A lone loop methionine sits among the helices and strands of the site considered here, on a DUF4325 domain-containing protein from Methanobrevibacter.

The target sequence, which may be one domain of that protein, is: MSEYEIILEDAYSKKLGMGPTAKKIFQEINNRPRAILNFKNIEFMSRSFAQEYVFQKHNCNTKITEVNMSESIKQLLNIVSEDFEKTCLR

The binder is a 124-residue nanobody with the starting sequence: QVQLVETGGGLVQPGGSLRLSCAASGFRFRFRPMGWARQVPGKGLEWVSYIGSNGDTYYQSSVKGRFTISRDNAKSTVYLQMNSLKPEDTAVYYCARGGPWNSEDLWLSDFKYWGQGTQVTVSS

Each candidate carries one substitution and is compared with the parent sequence, the best design up to that point. Residues are numbered sequentially along each chain, not by an antibody scheme. Nothing here has been assayed: all structures and effects on binding are a model's predictions.

N102R replaces an asparagine in the binder's CDR3, whose contacts are unknown because the starting design cannot be placed reliably on the target. For this candidate, predicted association is disfavored relative to the parent sequence. Its placement is also uncertain, so contacts offer no explanation.

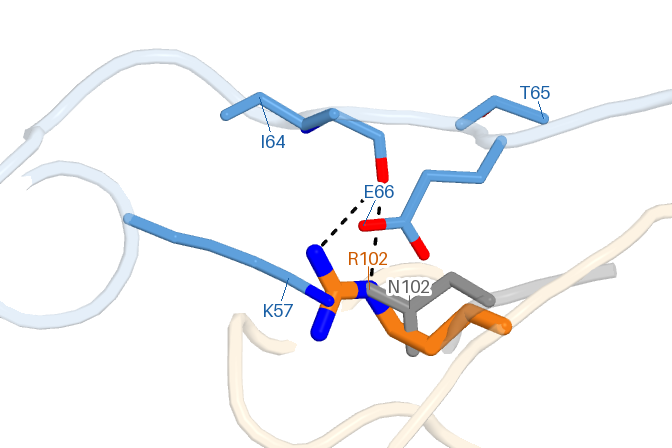
N102R, with the old side chain in gray, the new one in orange, and target residues K57, I64, T65 and E66 in blue. Here and below, any dashes link polar atoms that lie close in one sampled model; some don't hold up in repeat predictions, and the text doesn't count them.

R28I exchanges a CDR1 arginine, likewise without assignable contacts, for isoleucine. In the model, this renders the binder stickier toward the target, and the substitution is carried forward. The complex now has a defined arrangement, with I28 against target E85 and C88, which suggests that this helical surface suits a compact hydrophobic side chain.

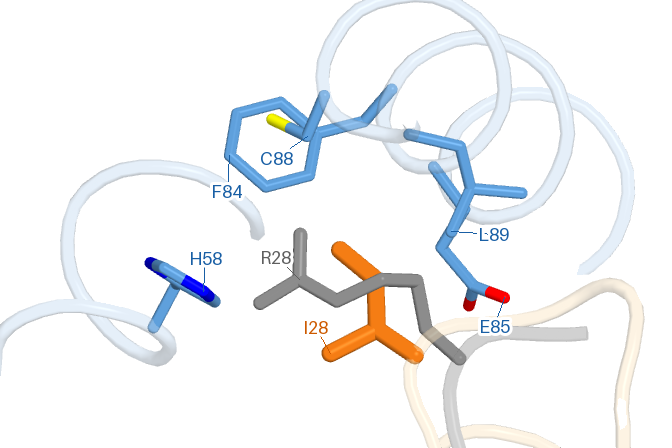
R28I beside target H58, F84, E85, C88 and L89.

D110F removes a CDR3 aspartate that forms a salt bridge with target K74 but lies near the like-charged target E71. The candidate is predicted to bind like the parent sequence, which is retained. F110 finds no lasting partner, and binder P100 and W101 lose contact with target L77 and N78, respectively. Relief of the repulsion may offset these losses.

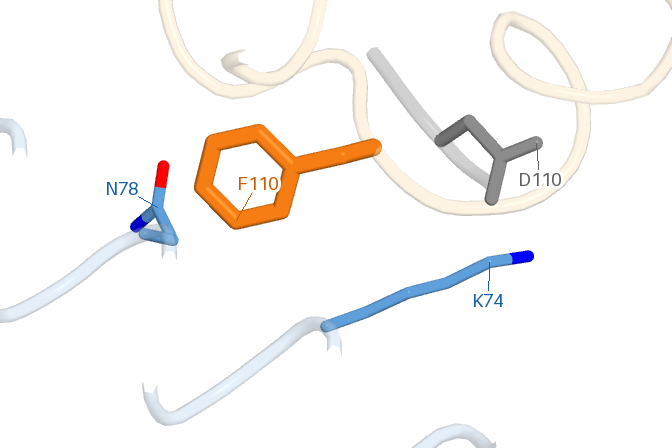
D110F with target K74 and N78.

R32T shortens a CDR1 residue that forms a salt bridge with target E85. Computed association is strongly disfavored relative to the parent sequence. The binder can no longer be placed with confidence, probably because threonine has neither the reach nor the charge to pair with the glutamate.

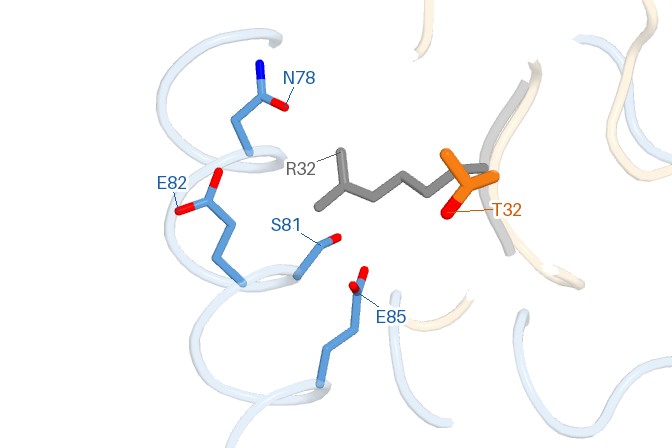
R32T laid onto the parent's pose, with target N78, S81, E82 and E85.

G99P puts proline in place of a CDR3 glycine that grazes target N78. It renders the modelled binder stickier and joins the parent sequence. P99 also only grazes N78, but binder W101 takes over from P100 against target L77, and binder D110 no longer lies near target E71. Proline restricts the backbone and may hold the loop in a more suitable shape.

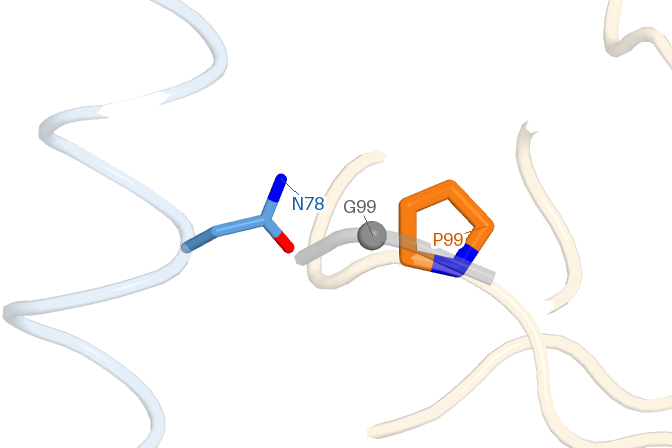
G99P next to target N78.

D56W, in CDR2, replaces an aspartate salt-bridged to target R34. Carrying it, the nanobody is expected to bind worse than the parent sequence. Tryptophan rests against R34, which apparently does not compensate for the lost charge pair. In CDR1, I28 gains a backbone hydrogen bond to target E85 but leaves target L89, while F31 leaves target F84 and E85.

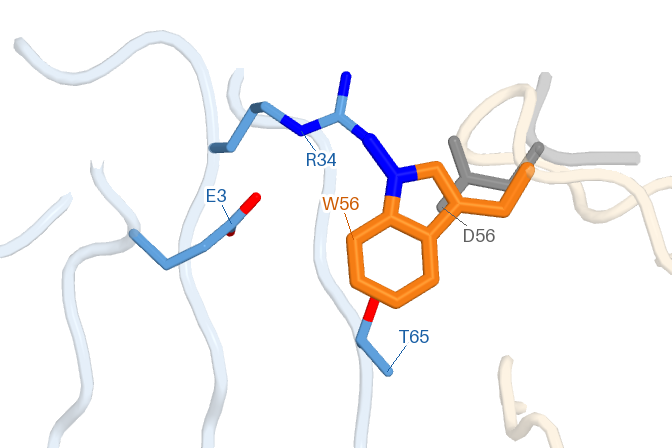
D56W with target E3, R34 and T65.

I28N introduces an amide where the CDR1 isoleucine lies against target E85, C88 and L89. Predicted association is disfavored relative to the parent sequence. N28 keeps only the E85 contact, and binder F31 parts from target F84 and E85. A polar side chain seems to cover this largely nonpolar patch poorly.

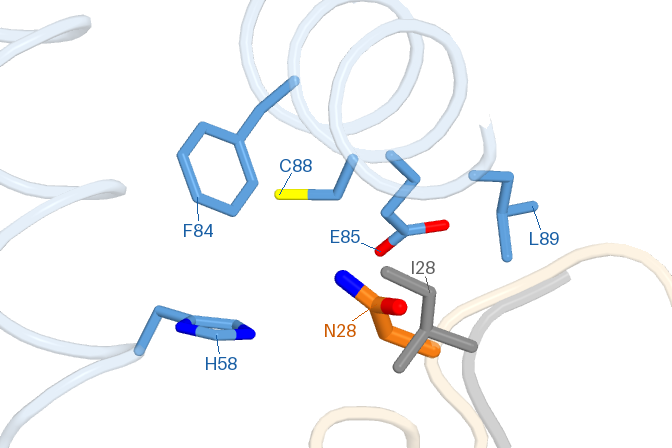
I28N beside target H58, F84, E85, C88 and L89.

G26Q adds a side chain to a CDR1 glycine that just brushes target L89. In the prediction, the binder is no more or less sticky, and the parent sequence stands. Glutamine makes equally marginal contact, consistent with a position at the rim of the interface.

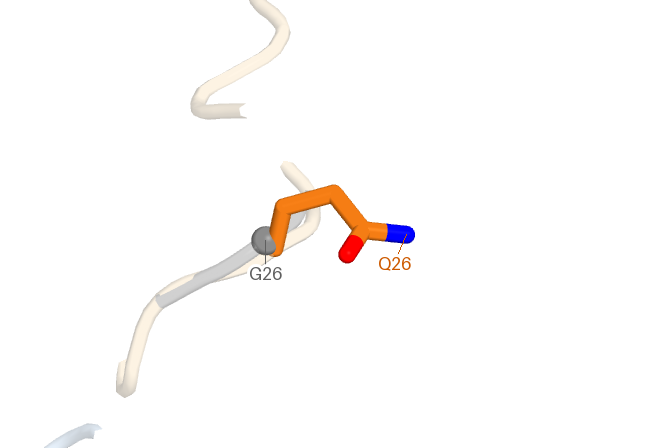
G26Q, with no target residue near enough to draw.

Y113D replaces a CDR3 tyrosine in glancing contact with target E82. The candidate is computed to bind like the parent sequence and is not carried forward. D113 has no persistent partner, so the aromatic ring probably contributes little.

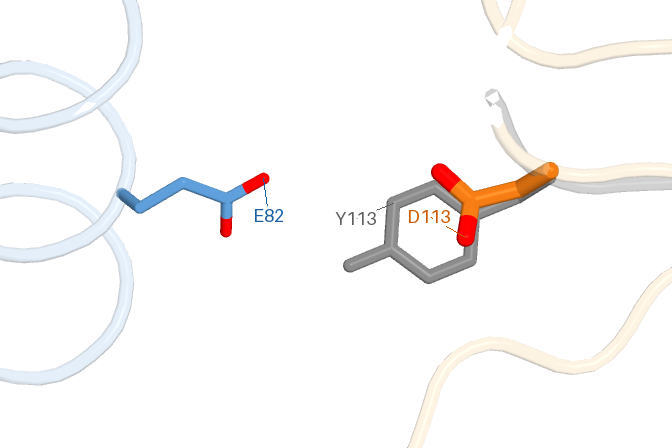
Y113D with target E82.

W101E substitutes glutamate for the CDR3 tryptophan nestled among target E66, M69, K74, L77 and N78. Modelled association is heavily disfavored relative to the parent sequence, and no reliable arrangement of the complex emerges. The broad indole ring likely anchors the loop on the methionine, the leucine and the aliphatic parts of their neighbors, a role for which a carboxylate is ill suited.

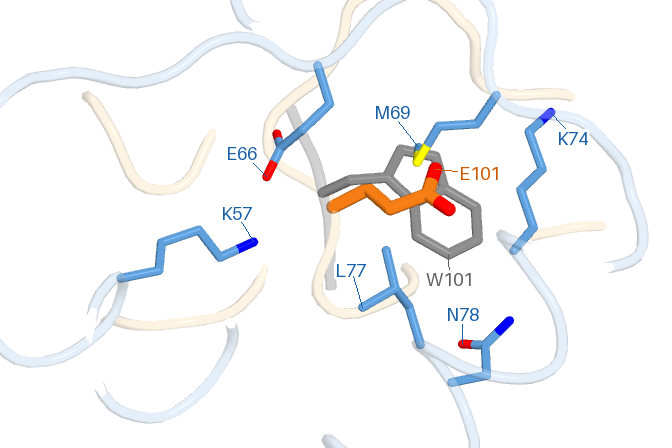
W101E laid onto the parent's pose, with target K57, E66, M69, K74, L77 and N78.

N102G strips the side chain from a CDR3 asparagine that hydrogen-bonds to the backbone of target I64 and, through its own backbone, to target E66. This renders the binder far less sticky in the model. Only backbone bonding to E66 partly survives, and binder N54 also loses its bond to I64. Binder I28 trades contact with target L89 for a backbone bond to target E85. The missing amide and added flexibility plausibly loosen the pairing with the target strand.

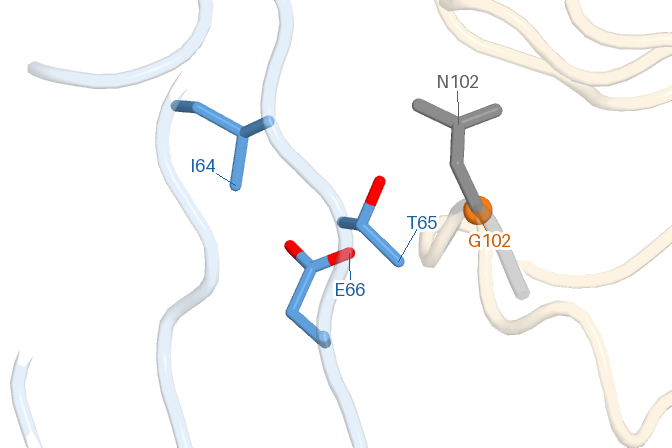
N102G alongside target I64, T65 and E66.

W107R changes a CDR3 tryptophan that has no sustained contact with the target. Carrying it, the nanobody is predicted to bind better, and it becomes the parent sequence. R107 lies near the similarly positive target K74, so the contacts do not explain the gain.

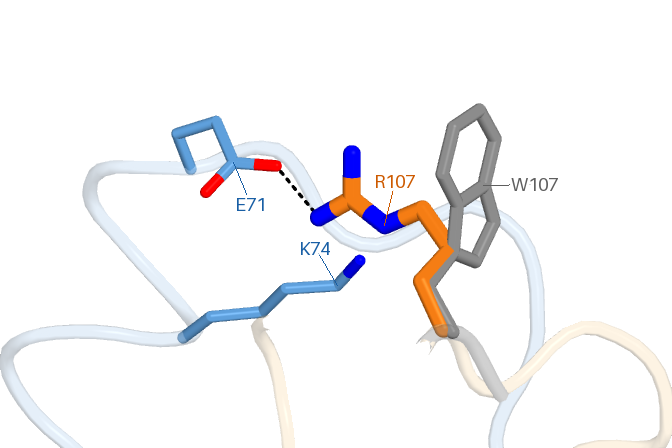
W107R with target E71 and K74.

W101E is now made on the parent sequence containing R107, where the tryptophan still meets target E66, M69, K74, L77 and N78. Predicted association is again strongly disfavored. Here E101 contacts E66, M69 and K74, forming a salt bridge with the lysine, but misses L77 and N78. Among other shifts, binder R32 exchanges a salt bridge with target E82 for a hydrogen bond to N78. The new charge pair appears a poor substitute for aromatic packing.

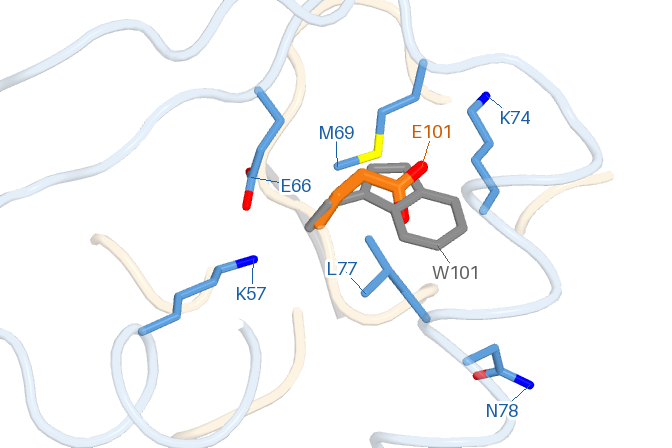
W101E among target K57, E66, M69, K74, L77 and N78.

N102Q lengthens by one methylene the asparagine bonded to target I64 and E66. It leaves the modelled binder less sticky than the parent sequence. Q102 keeps the backbone bonds to E66 and leans on target I64 and T65, but no longer hydrogen-bonds to I64. Binder N54 loses its bond to T65, while binder I28 gains a backbone bond to target E85. Taken with the arginine and glycine candidates, this suggests a need for an amide of exactly asparagine's reach.

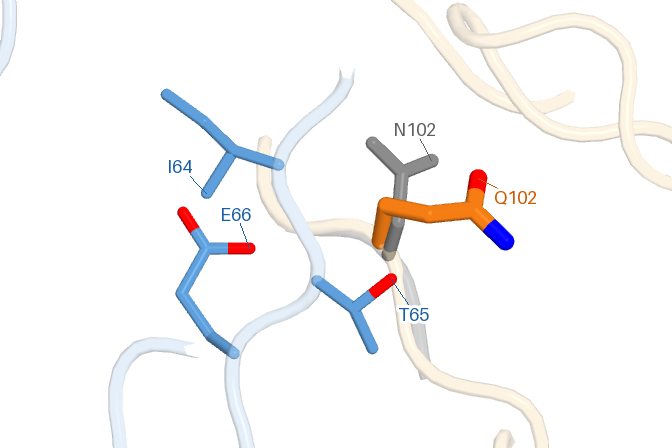
N102Q alongside target I64, T65 and E66.

I28W enlarges the CDR1 isoleucine, which in this parent sequence touches target E85 and C88. The candidate is expected to bind worse. Tryptophan keeps those partners and adds target H58 and L89, so the contacts alone do not account for the decline. Shape may matter more here than the area covered.

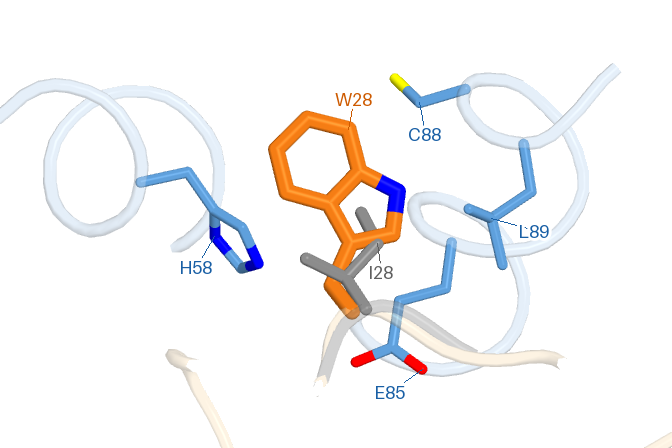
I28W beside target H58, E85, C88 and L89.

E104P replaces a CDR3 glutamate that has no stable partner on the target. Computed association is favored over the parent sequence, and the substitution is kept. P104 only skims target T65 and V67, so the benefit may come from stiffening the loop or removing a charge.

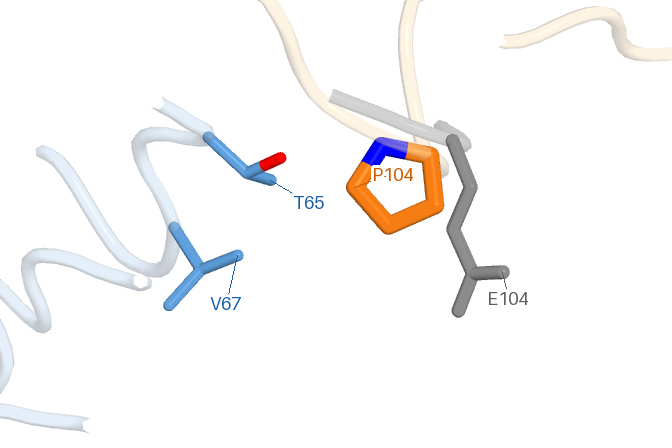
E104P with target T65 and V67.

N54M alters a CDR2 asparagine that lies against target K63 and hydrogen-bonds to target T65 and the I64 backbone. It renders the binder less sticky in the prediction. Methionine retains only the K63 contact, although binder I28 gains a backbone bond to target E85. The likely cost is the loss of the amide's bonds to the strand.

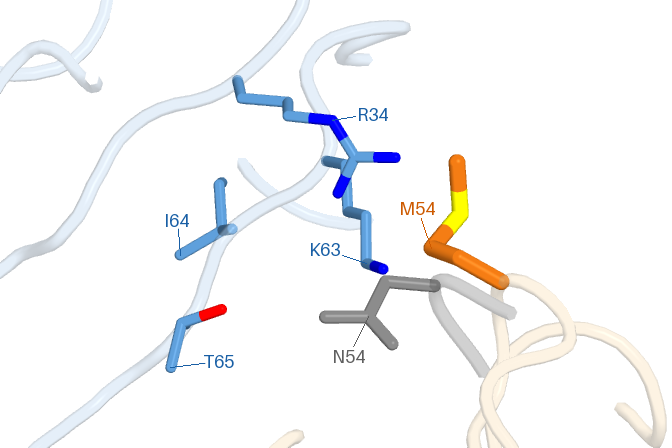
N54M with target R34, K63, I64 and T65.

The highest-ranked design combines R28I, G99P, E104P and W107R. It has a confidently modelled interface and is predicted to bind far better than the starting design.

Its sequence is: QVQLVETGGGLVQPGGSLRLSCAASGFIFRFRPMGWARQVPGKGLEWVSYIGSNGDTYYQSSVKGRFTISRDNAKSTVYLQMNSLKPEDTAVYYCARGPPWNSPDLRLSDFKYWGQGTQVTVSS

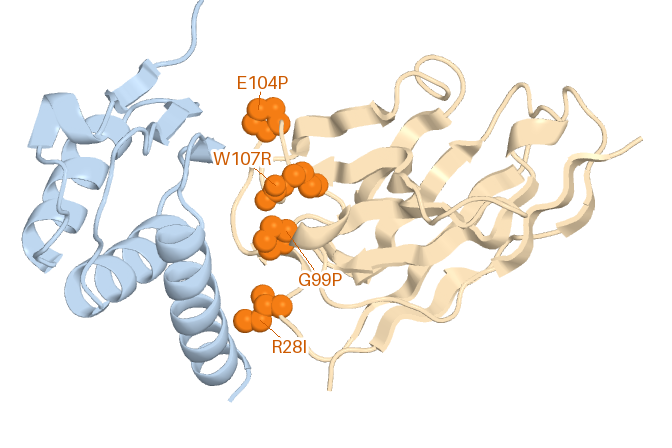
The whole final complex, with the target in pale blue, the binder in pale orange, and side chains that differ from the start as orange spheres.

Against this target, the predictions favor a large aromatic residue at binder position 101, seated on target M69, L77 and their neighbors. Along the target strand from I64 to E66, they favor short hydrogen-bonding amides, supplied by binder N54 and N102. They also favor complementary charges, with binder R32 facing target E82 and E85, and binder D56 facing target R34. Binder R97 pairs with target E82 as well, while binder F31 meets target H58 and E85 and binder P100 meets target K57, N78 and S81, though no candidate tests these positions.

At binder position 28, the preference is for a medium-sized hydrophobic side chain against target E85, C88 and L89. Prolines at 99 and 104 and arginine at 107 are favored despite little direct contact, whereas binder positions 26, 110 and 113 tolerate the substitutions tried. The predictions argue against an acidic residue at 101, removing the charge at 32 or 56, replacing the asparagine at 54 or 102, and a polar, charged or very bulky side chain at 28.